# Fitting a minibinder to a bacterial YdhG-like protein

How does a small helical protein grip a surface where aromatic rings lie among charged side chains? The rings offer surfaces to cover, but burying a nearby charge without a partner is costly. That is the problem posed by our target, a bacterial YdhG-like domain-containing protein.

Target sequence: MTKTTTALKKSGSKEGKGGDTPSQLIDARINELSDWRGEMLARIRTLIKQADPEVVEEWKWRGVPVWEHAGILCTGETYKNVVKLTFAKGASLADPSGLFNSSLEGNTRRAIDIHEGDTIDDEALKALIRAAVALNLSVRATARPARSQKPKSA

Starting binder, 68 residues: QLTLEELRRFLDHIFGIPRDDVTAERFEEAVLGAAERMAEMGELDGSGADEFQRAAQELIRERARALQ

A model of the two together, with the target as the first chain:
């Protein structure tokens, strides 16, 4: 905890603000995690960008990496023993490779909990990301854009 | 509408925060972040947002007492 609270919160402080962009905050999180979680989060981020080069990175809800394209695609949280990748509309996505293993009782959300030593199928994950993008675009196309409606994504 | 127990279950399920894995400070940030997420997602309205905030503050107090 820094003693310079009157200055901008930096040096990896709890809020990570100032001029930092969401992508820079995600970079910092990955670098701060000097173990398998940082490596896994970095790999997931790379796969998301490969599947969707137009993806927008956000940093929301006091420290959550968020990937968006026409709405939220997924979030990537890191915990003591888990890297959790949550798909906002996961219940509406086909998952033929069986990647979802958490949040299975959710009405809209599904998640992939990744533990140390787990592997993830690169092509399966990219397919899931592409499906999430397609779903968001489908929802936007049926909305009335002239009225600035907001989709109810979860 | 949202009870304290539902809030705790929601935070565990959505954020995967093990109850014994976080300090009171990290838990507080997770709860406040969840409130921001639910407000942004339109899952709370005016009176619901106030009730969620109140329930979140009670959960933070309960968690802090259990940790230290």

All structures and binding outcomes here are computed by a model, not measured. Initially, the binder's second helix lies against the target's Lys60, Trp61 and Arg62, while an earlier loop meets the target's Tyr79 and Lys80. Each candidate makes changes to the incumbent, the best binder so far.

## 1. Positions 37 and 41

Is predicted binding better after Arg37Lys + Met41Ile? Not better; it is about the same, and the incumbent stays.

The pose shifts. Lys37 keeps arginine's contact with the target's Trp61 and trades an unfavorable neighbor, the target's Arg109, for a salt bridge to its Glu77. Loop position 41 moves from the target's Ile72 to Trp61. These exchanges may simply cancel.

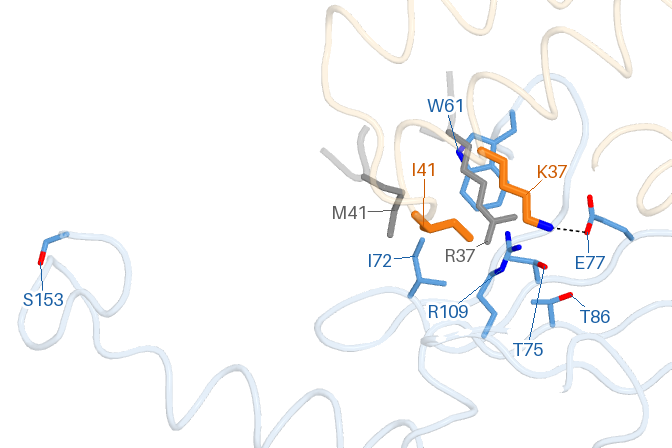
Arg37Lys + Met41Ile near the target's Trp61, Ile72, Glu77 and Arg109, with old side chains gray, new ones orange and target residues blue. Here and below, any dashes link polar atoms that lie close in one sampled model; some don't hold up in repeat predictions, and the text doesn't count them.

## 2. Positions 17 and 40

Does Ile17Leu + Glu40Gly gain or lose predicted affinity? It loses affinity, and the model cannot place it reliably.

In the incumbent, Ile17 rests against the target's Tyr79, while Glu40 forms a salt bridge to the target's Lys60 and a hydrogen bond to its Trp61. Glycine has no side chain for either bond and tends to loosen helices. It is the likelier culprit, though leucine may contribute.

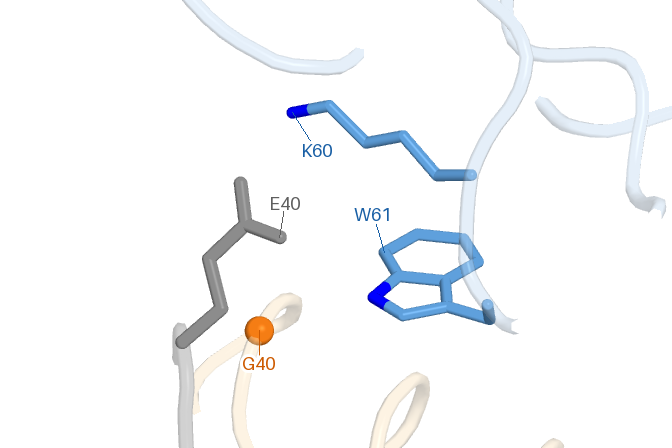
Glu40Gly beside the target's Lys60 and Trp61.

## 3. Positions 15, 32, 33 and 36

Is Phe15Val + Leu32Gln + Gly33Glu + Glu36Trp predicted to bind worse than the incumbent? Yes, and its placement is uncertain.

Phe15 makes a backbone hydrogen bond to the target's Tyr79. In the second helix, Leu32 leans on the target's Arg62, Gly33 skims Trp61 and Arg62, and Glu36 touches both, pairing with the arginine's charge. Tryptophan cannot replace that salt bridge, but we cannot single out any one change.

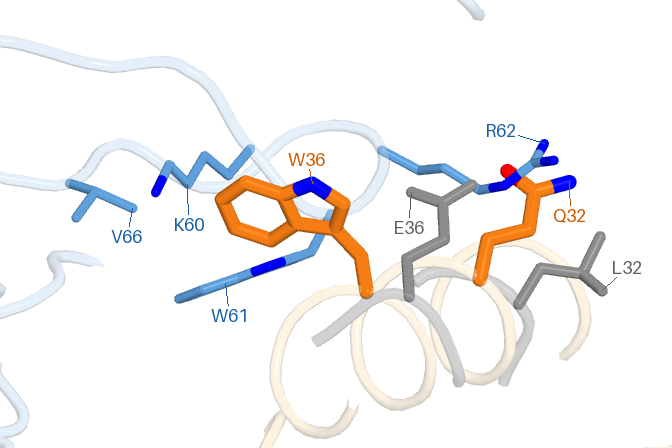
Glu36Trp and Leu32Gln, overlaid on the earlier design's pose, near the target's Trp61 and Arg62.

## 4. Positions 14, 42, 44 and 60

Does predicted binding improve with Ile14Glu + Gly42Pro + Leu44Tyr + Ile60Glu? It does, and all four changes are carried forward.

The binder repositions. Where Ile14 only grazed the target, Glu14 makes a salt bridge and a backbone hydrogen bond to the target's Arg109. In the third helix, Glu60 reaches the target's Arg62, which Ile60 did not. Tyr44 brushes Arg109, and Pro42 makes no lasting contact.

Elsewhere, the binder's Arg37 escapes Arg109's like charge, but its Glu43 loses a salt bridge there and its Arg63 approaches Arg62. The added acids plausibly outweigh those costs.

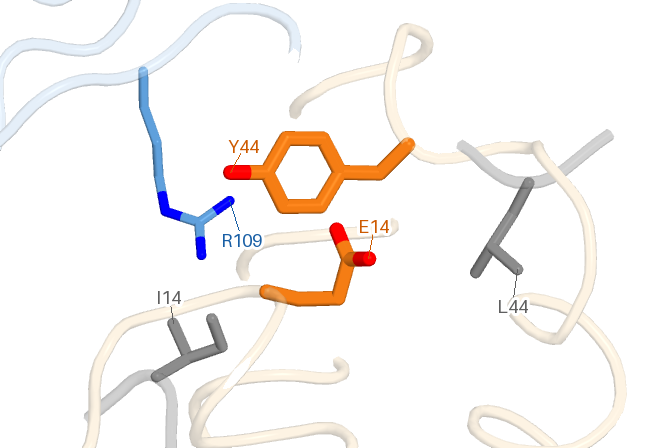
Ile14Glu and Leu44Tyr by the target's Arg109, with the old binder overlaid on the new pose.

## 5. Positions 18 and 29

Is affinity expected to rise or fall with Pro18Ile + Glu29Met? It falls, and no dependable pose emerges.

Pro18 lies against the target's Tyr79, and its ring may hold the loop in shape. Glu29 only just reaches the target's Arg62 in this incumbent, yet could still attract it. The candidate gives up both rigidity and charge, and either could matter.

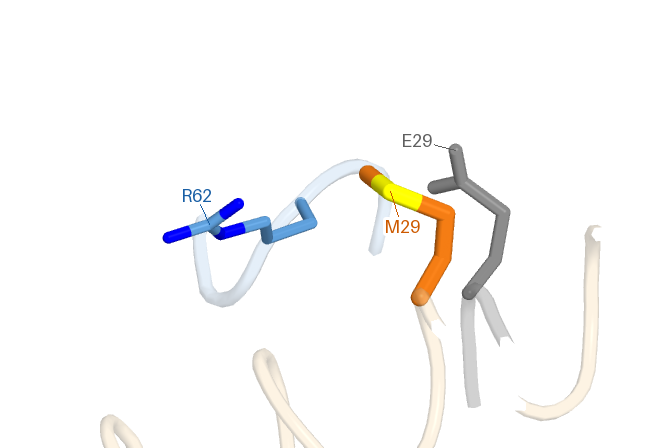
Glu29Met near the target's Arg62.

## 6. Position 40

Is Glu40Thr a weaker binder in the model? Yes, and the model is unsure where it sits.

This time position 40 changes alone. Threonine is short and neutral, so it cannot form glutamate's salt bridge with the target's Lys60 and may not reach Trp61. Those bonds appear worth the repulsion from the target's nearby Glu68.

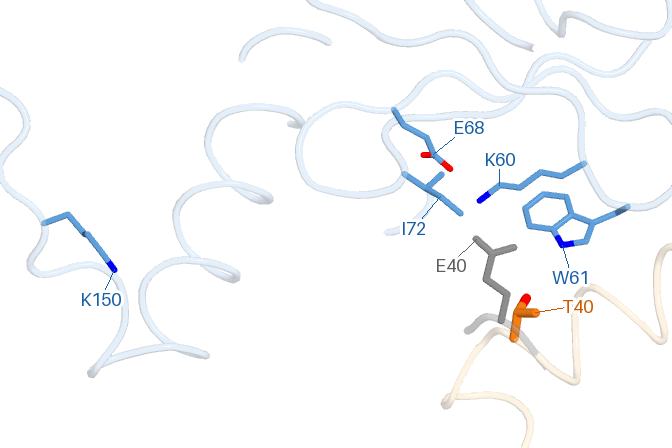
Glu40Thr among the target's Lys60, Trp61 and Glu68.

## 7. Position 60

Is predicted binding better after Glu60Ile? No, it is worse, with no trustworthy pose.

This reverses just one of the changes in candidate 4. Isoleucine cannot make Glu60's salt bridge to the target's Arg62, which suggests that this acid contributed to the earlier gain.

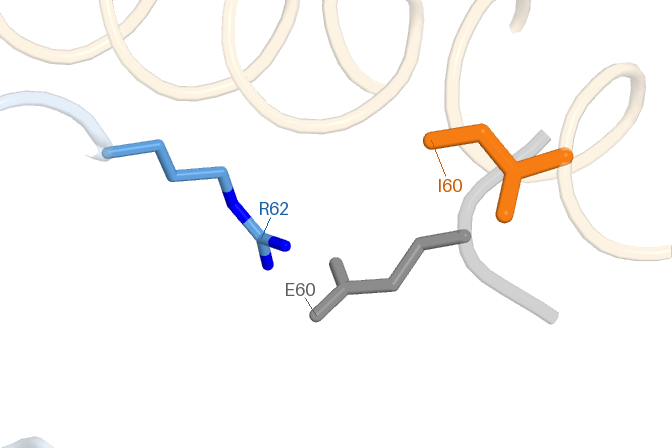
Glu60Ile, overlaid on the earlier design's pose, near the target's Arg62.

## 8. Position 26

Does Arg26Asn gain or lose predicted affinity? It gains, and becomes the incumbent.

Arg26, in a loop, only grazes the target's Thr78, and Asn26 makes no persistent contact. The contacts do not explain the gain; perhaps asparagine suits the local backbone.

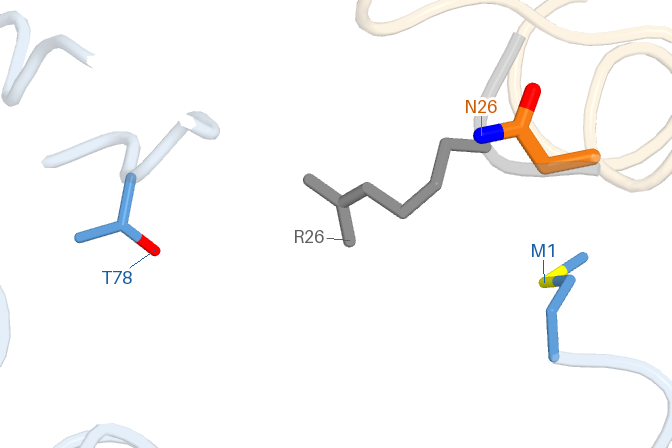
Arg26Asn with the target's Met1 and Thr78.

## 9. Position 33

Is Gly33Leu predicted to bind worse than the incumbent? Yes, far worse, and it cannot be positioned with confidence.

Gly33 faces the target's Trp61 and Arg62 with only slight contact. Its value may be the room it leaves. Leucine probably crowds these residues, as glutamate may have done in candidate 3.

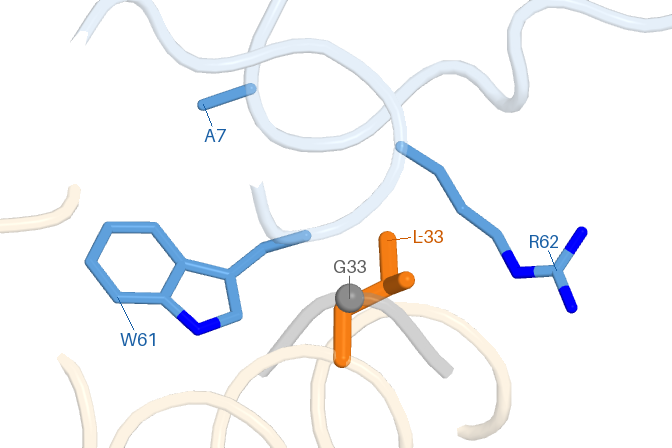
Gly33Leu facing the target's Trp61 and Arg62.

## 10. Position 37

Does Arg37Val improve predicted binding? No, it weakens it.

In this incumbent, Arg37 touches the target's Trp61 and forms a salt bridge with its Glu77. Valine keeps only the ring contact. The binder's Tyr44 gains a hydrogen bond and closer contact with the target's Arg109, while its Asp20 loses a backbone hydrogen bond to the target's Lys80. Since lysine was tolerated in candidate 1, a long, positive side chain seems to matter.

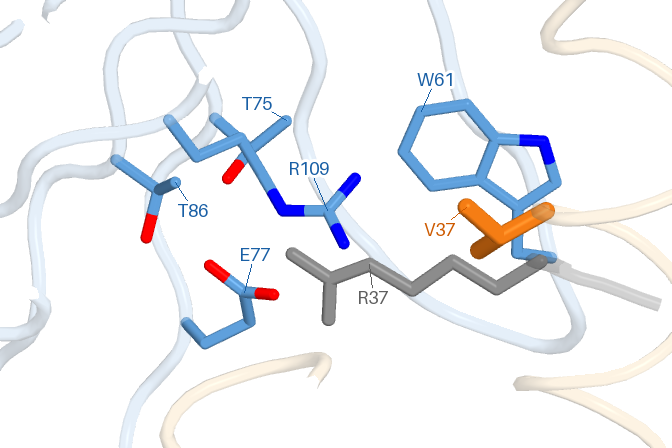
Arg37Val near the target's Trp61, Glu77 and Arg109.

## 11. Position 26

Is affinity expected to rise or fall with Asn26Ile? It falls sharply.

Neither residue steadily touches the target. Yet the binder's Asp20 and Asp21 lose their hydrogen bonds to the target's Lys80, and Asp21 leaves Tyr79. Position 26 may therefore set the loop's shape, with asparagine fitting best, arginine less well and branched isoleucine poorly.

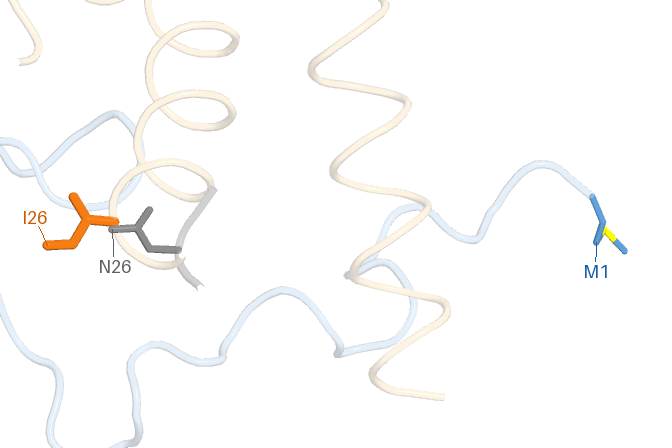
Asn26Ile with the target's Met1.

## 12. Position 30

Is Ala30Ile a weaker binder in the model? No, it is stronger, and takes over as incumbent.

Neither side chain at this second-helix position makes lasting contact with the target, so the interface offers no explanation. Better packing within the binder is one possibility.

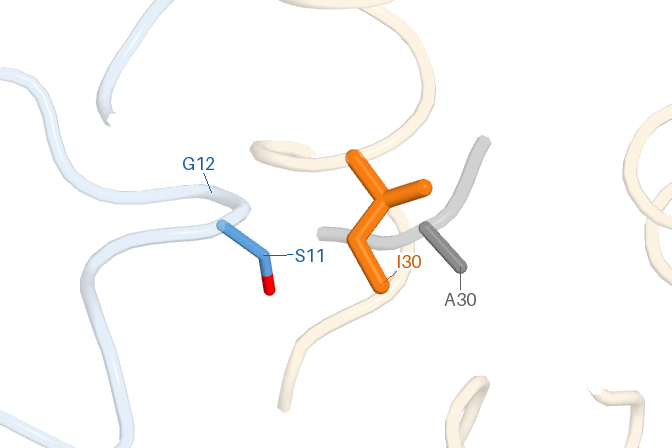
Ala30Ile near the target's Ser11 and Gly12.

## 13. Positions 29 and 36

Is predicted binding better after Glu29His + Glu36Arg? No, it is much worse.

Both glutamates form salt bridges to the target's Arg62 in the incumbent. His29 still touches that arginine and hydrogen-bonds to its backbone, but Arg36 sets positive charge beside it and gives up contact with the target's Trp61. The binder's Glu40 also loses its packing against the target's Lys60. Trading attraction for repulsion probably explains much of the loss.

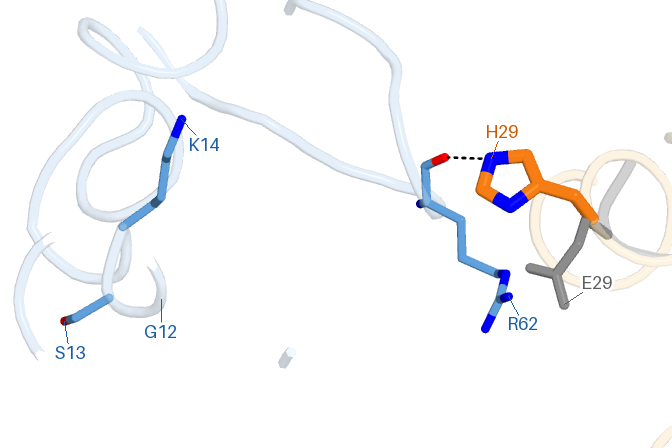
Glu29His beside the target's Arg62.

## 14. Positions 39 and 41

Does Ala39Arg + Met41Leu gain or lose predicted affinity? It gains, and both changes are kept.

Met41 only skims the target's Ile72 and Ala88, whereas Leu41 settles against its Trp61. Position 39 stays clear of the target, and the binder's Arg63 no longer sits near the target's Arg62. Covering the ring may help, but isoleucine also reached it in candidate 1 without a net gain, and Arg39 could share the credit.

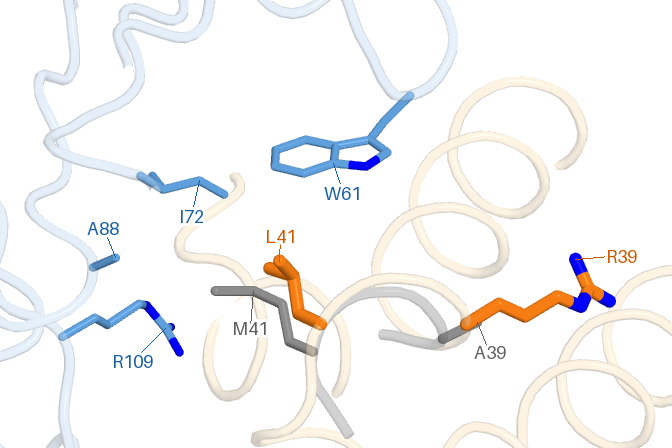
Met41Leu and Ala39Arg with the target's Trp61, Ile72, Ala88 and Arg109.

## 15. Position 21

Is Asp21Gln predicted to bind worse than the incumbent? Yes, it is.

Gln21 keeps aspartate's contact with the target's Tyr79 and its hydrogen bond to the Lys80 backbone. However, it no longer nestles against Lys80, and the binder's Asp20 loses its backbone hydrogen bond there. A short acid seems to seat this loop better than a longer, neutral amide.

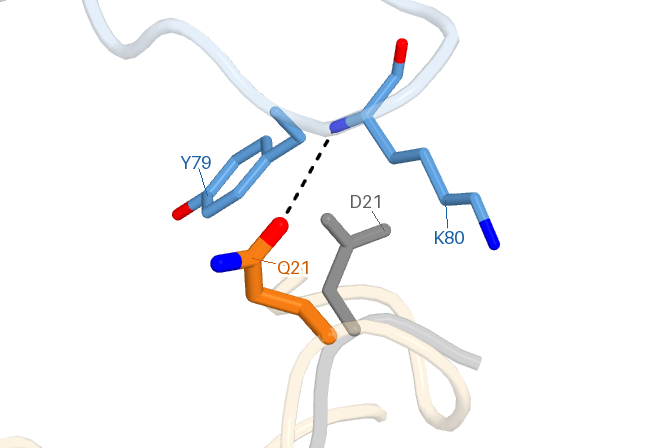
Asp21Gln by the target's Tyr79 and Lys80.

## 16. Positions 31 and 52

Does predicted binding improve with Val31Ala + Phe52Leu? Yes, and this candidate becomes the incumbent.

Both side chains shrink, in the second and third helices, and neither position steadily contacts the target. Meanwhile, the binder's Glu43 comes to rest against the target's Ala88 and Lys89. The helices may have repacked, though we cannot say which change is responsible.

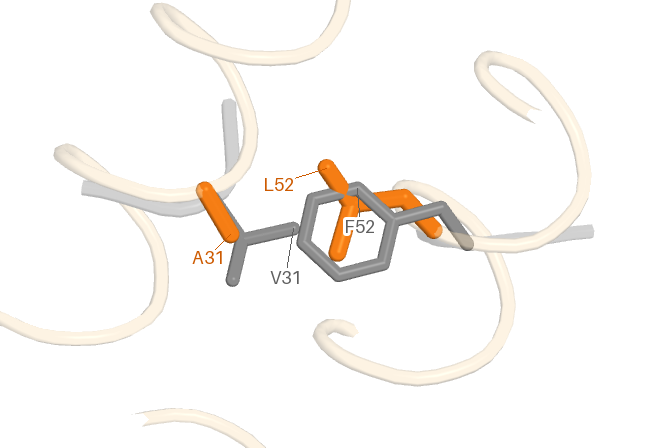
Val31Ala + Phe52Leu, with no target residue close enough to be drawn.

## What does this target want?

Candidate 16 is the overall best, with a confidently modelled interface and far better predicted binding than the start. It carries Ile14Glu + Arg26Asn + Ala30Ile + Val31Ala + Ala39Arg + Met41Leu + Gly42Pro + Leu44Tyr + Phe52Leu + Ile60Glu.

Final binder: QLTLEELRRFLDHEFGIPRDDVTAENFEEIALGAAERMRELPEYDGSGADELQRAAQELERERARALQ

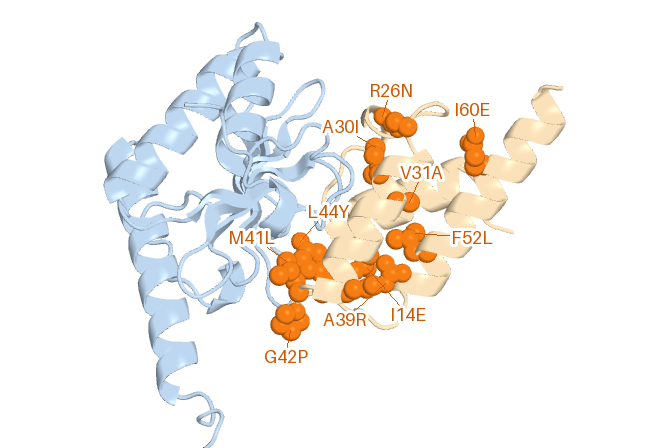
The final complex, with the target pale blue, the binder pale orange and side chains that differ from the start as orange spheres.

The predictions favor glutamates at binder positions 29 and 36 for the target's Arg62, and at 40 for its Lys60 and Trp61. Glutamate is also preferred to isoleucine at binder position 60, although its salt bridge is not evident in the final model. Position 37 suits a long, positive side chain for the target's Glu77, while leucines at 32 and 41 cover Arg62 and Trp61 respectively.

At the edges, the binder's Ile17, Pro18 and Asp21 hold the target's Tyr79, with Asp21 also gripping Lys80. The binder's Glu43 pairs with the target's Lys89, and its His13, Glu14 and Tyr44 meet Arg109.

The predictions argue against removing the central acids, adding positive charge beside the target's Arg62, or putting bulk at binder position 33. They also favor asparagine and strongly disfavor isoleucine at binder position 26, even though neither steadily touches the target.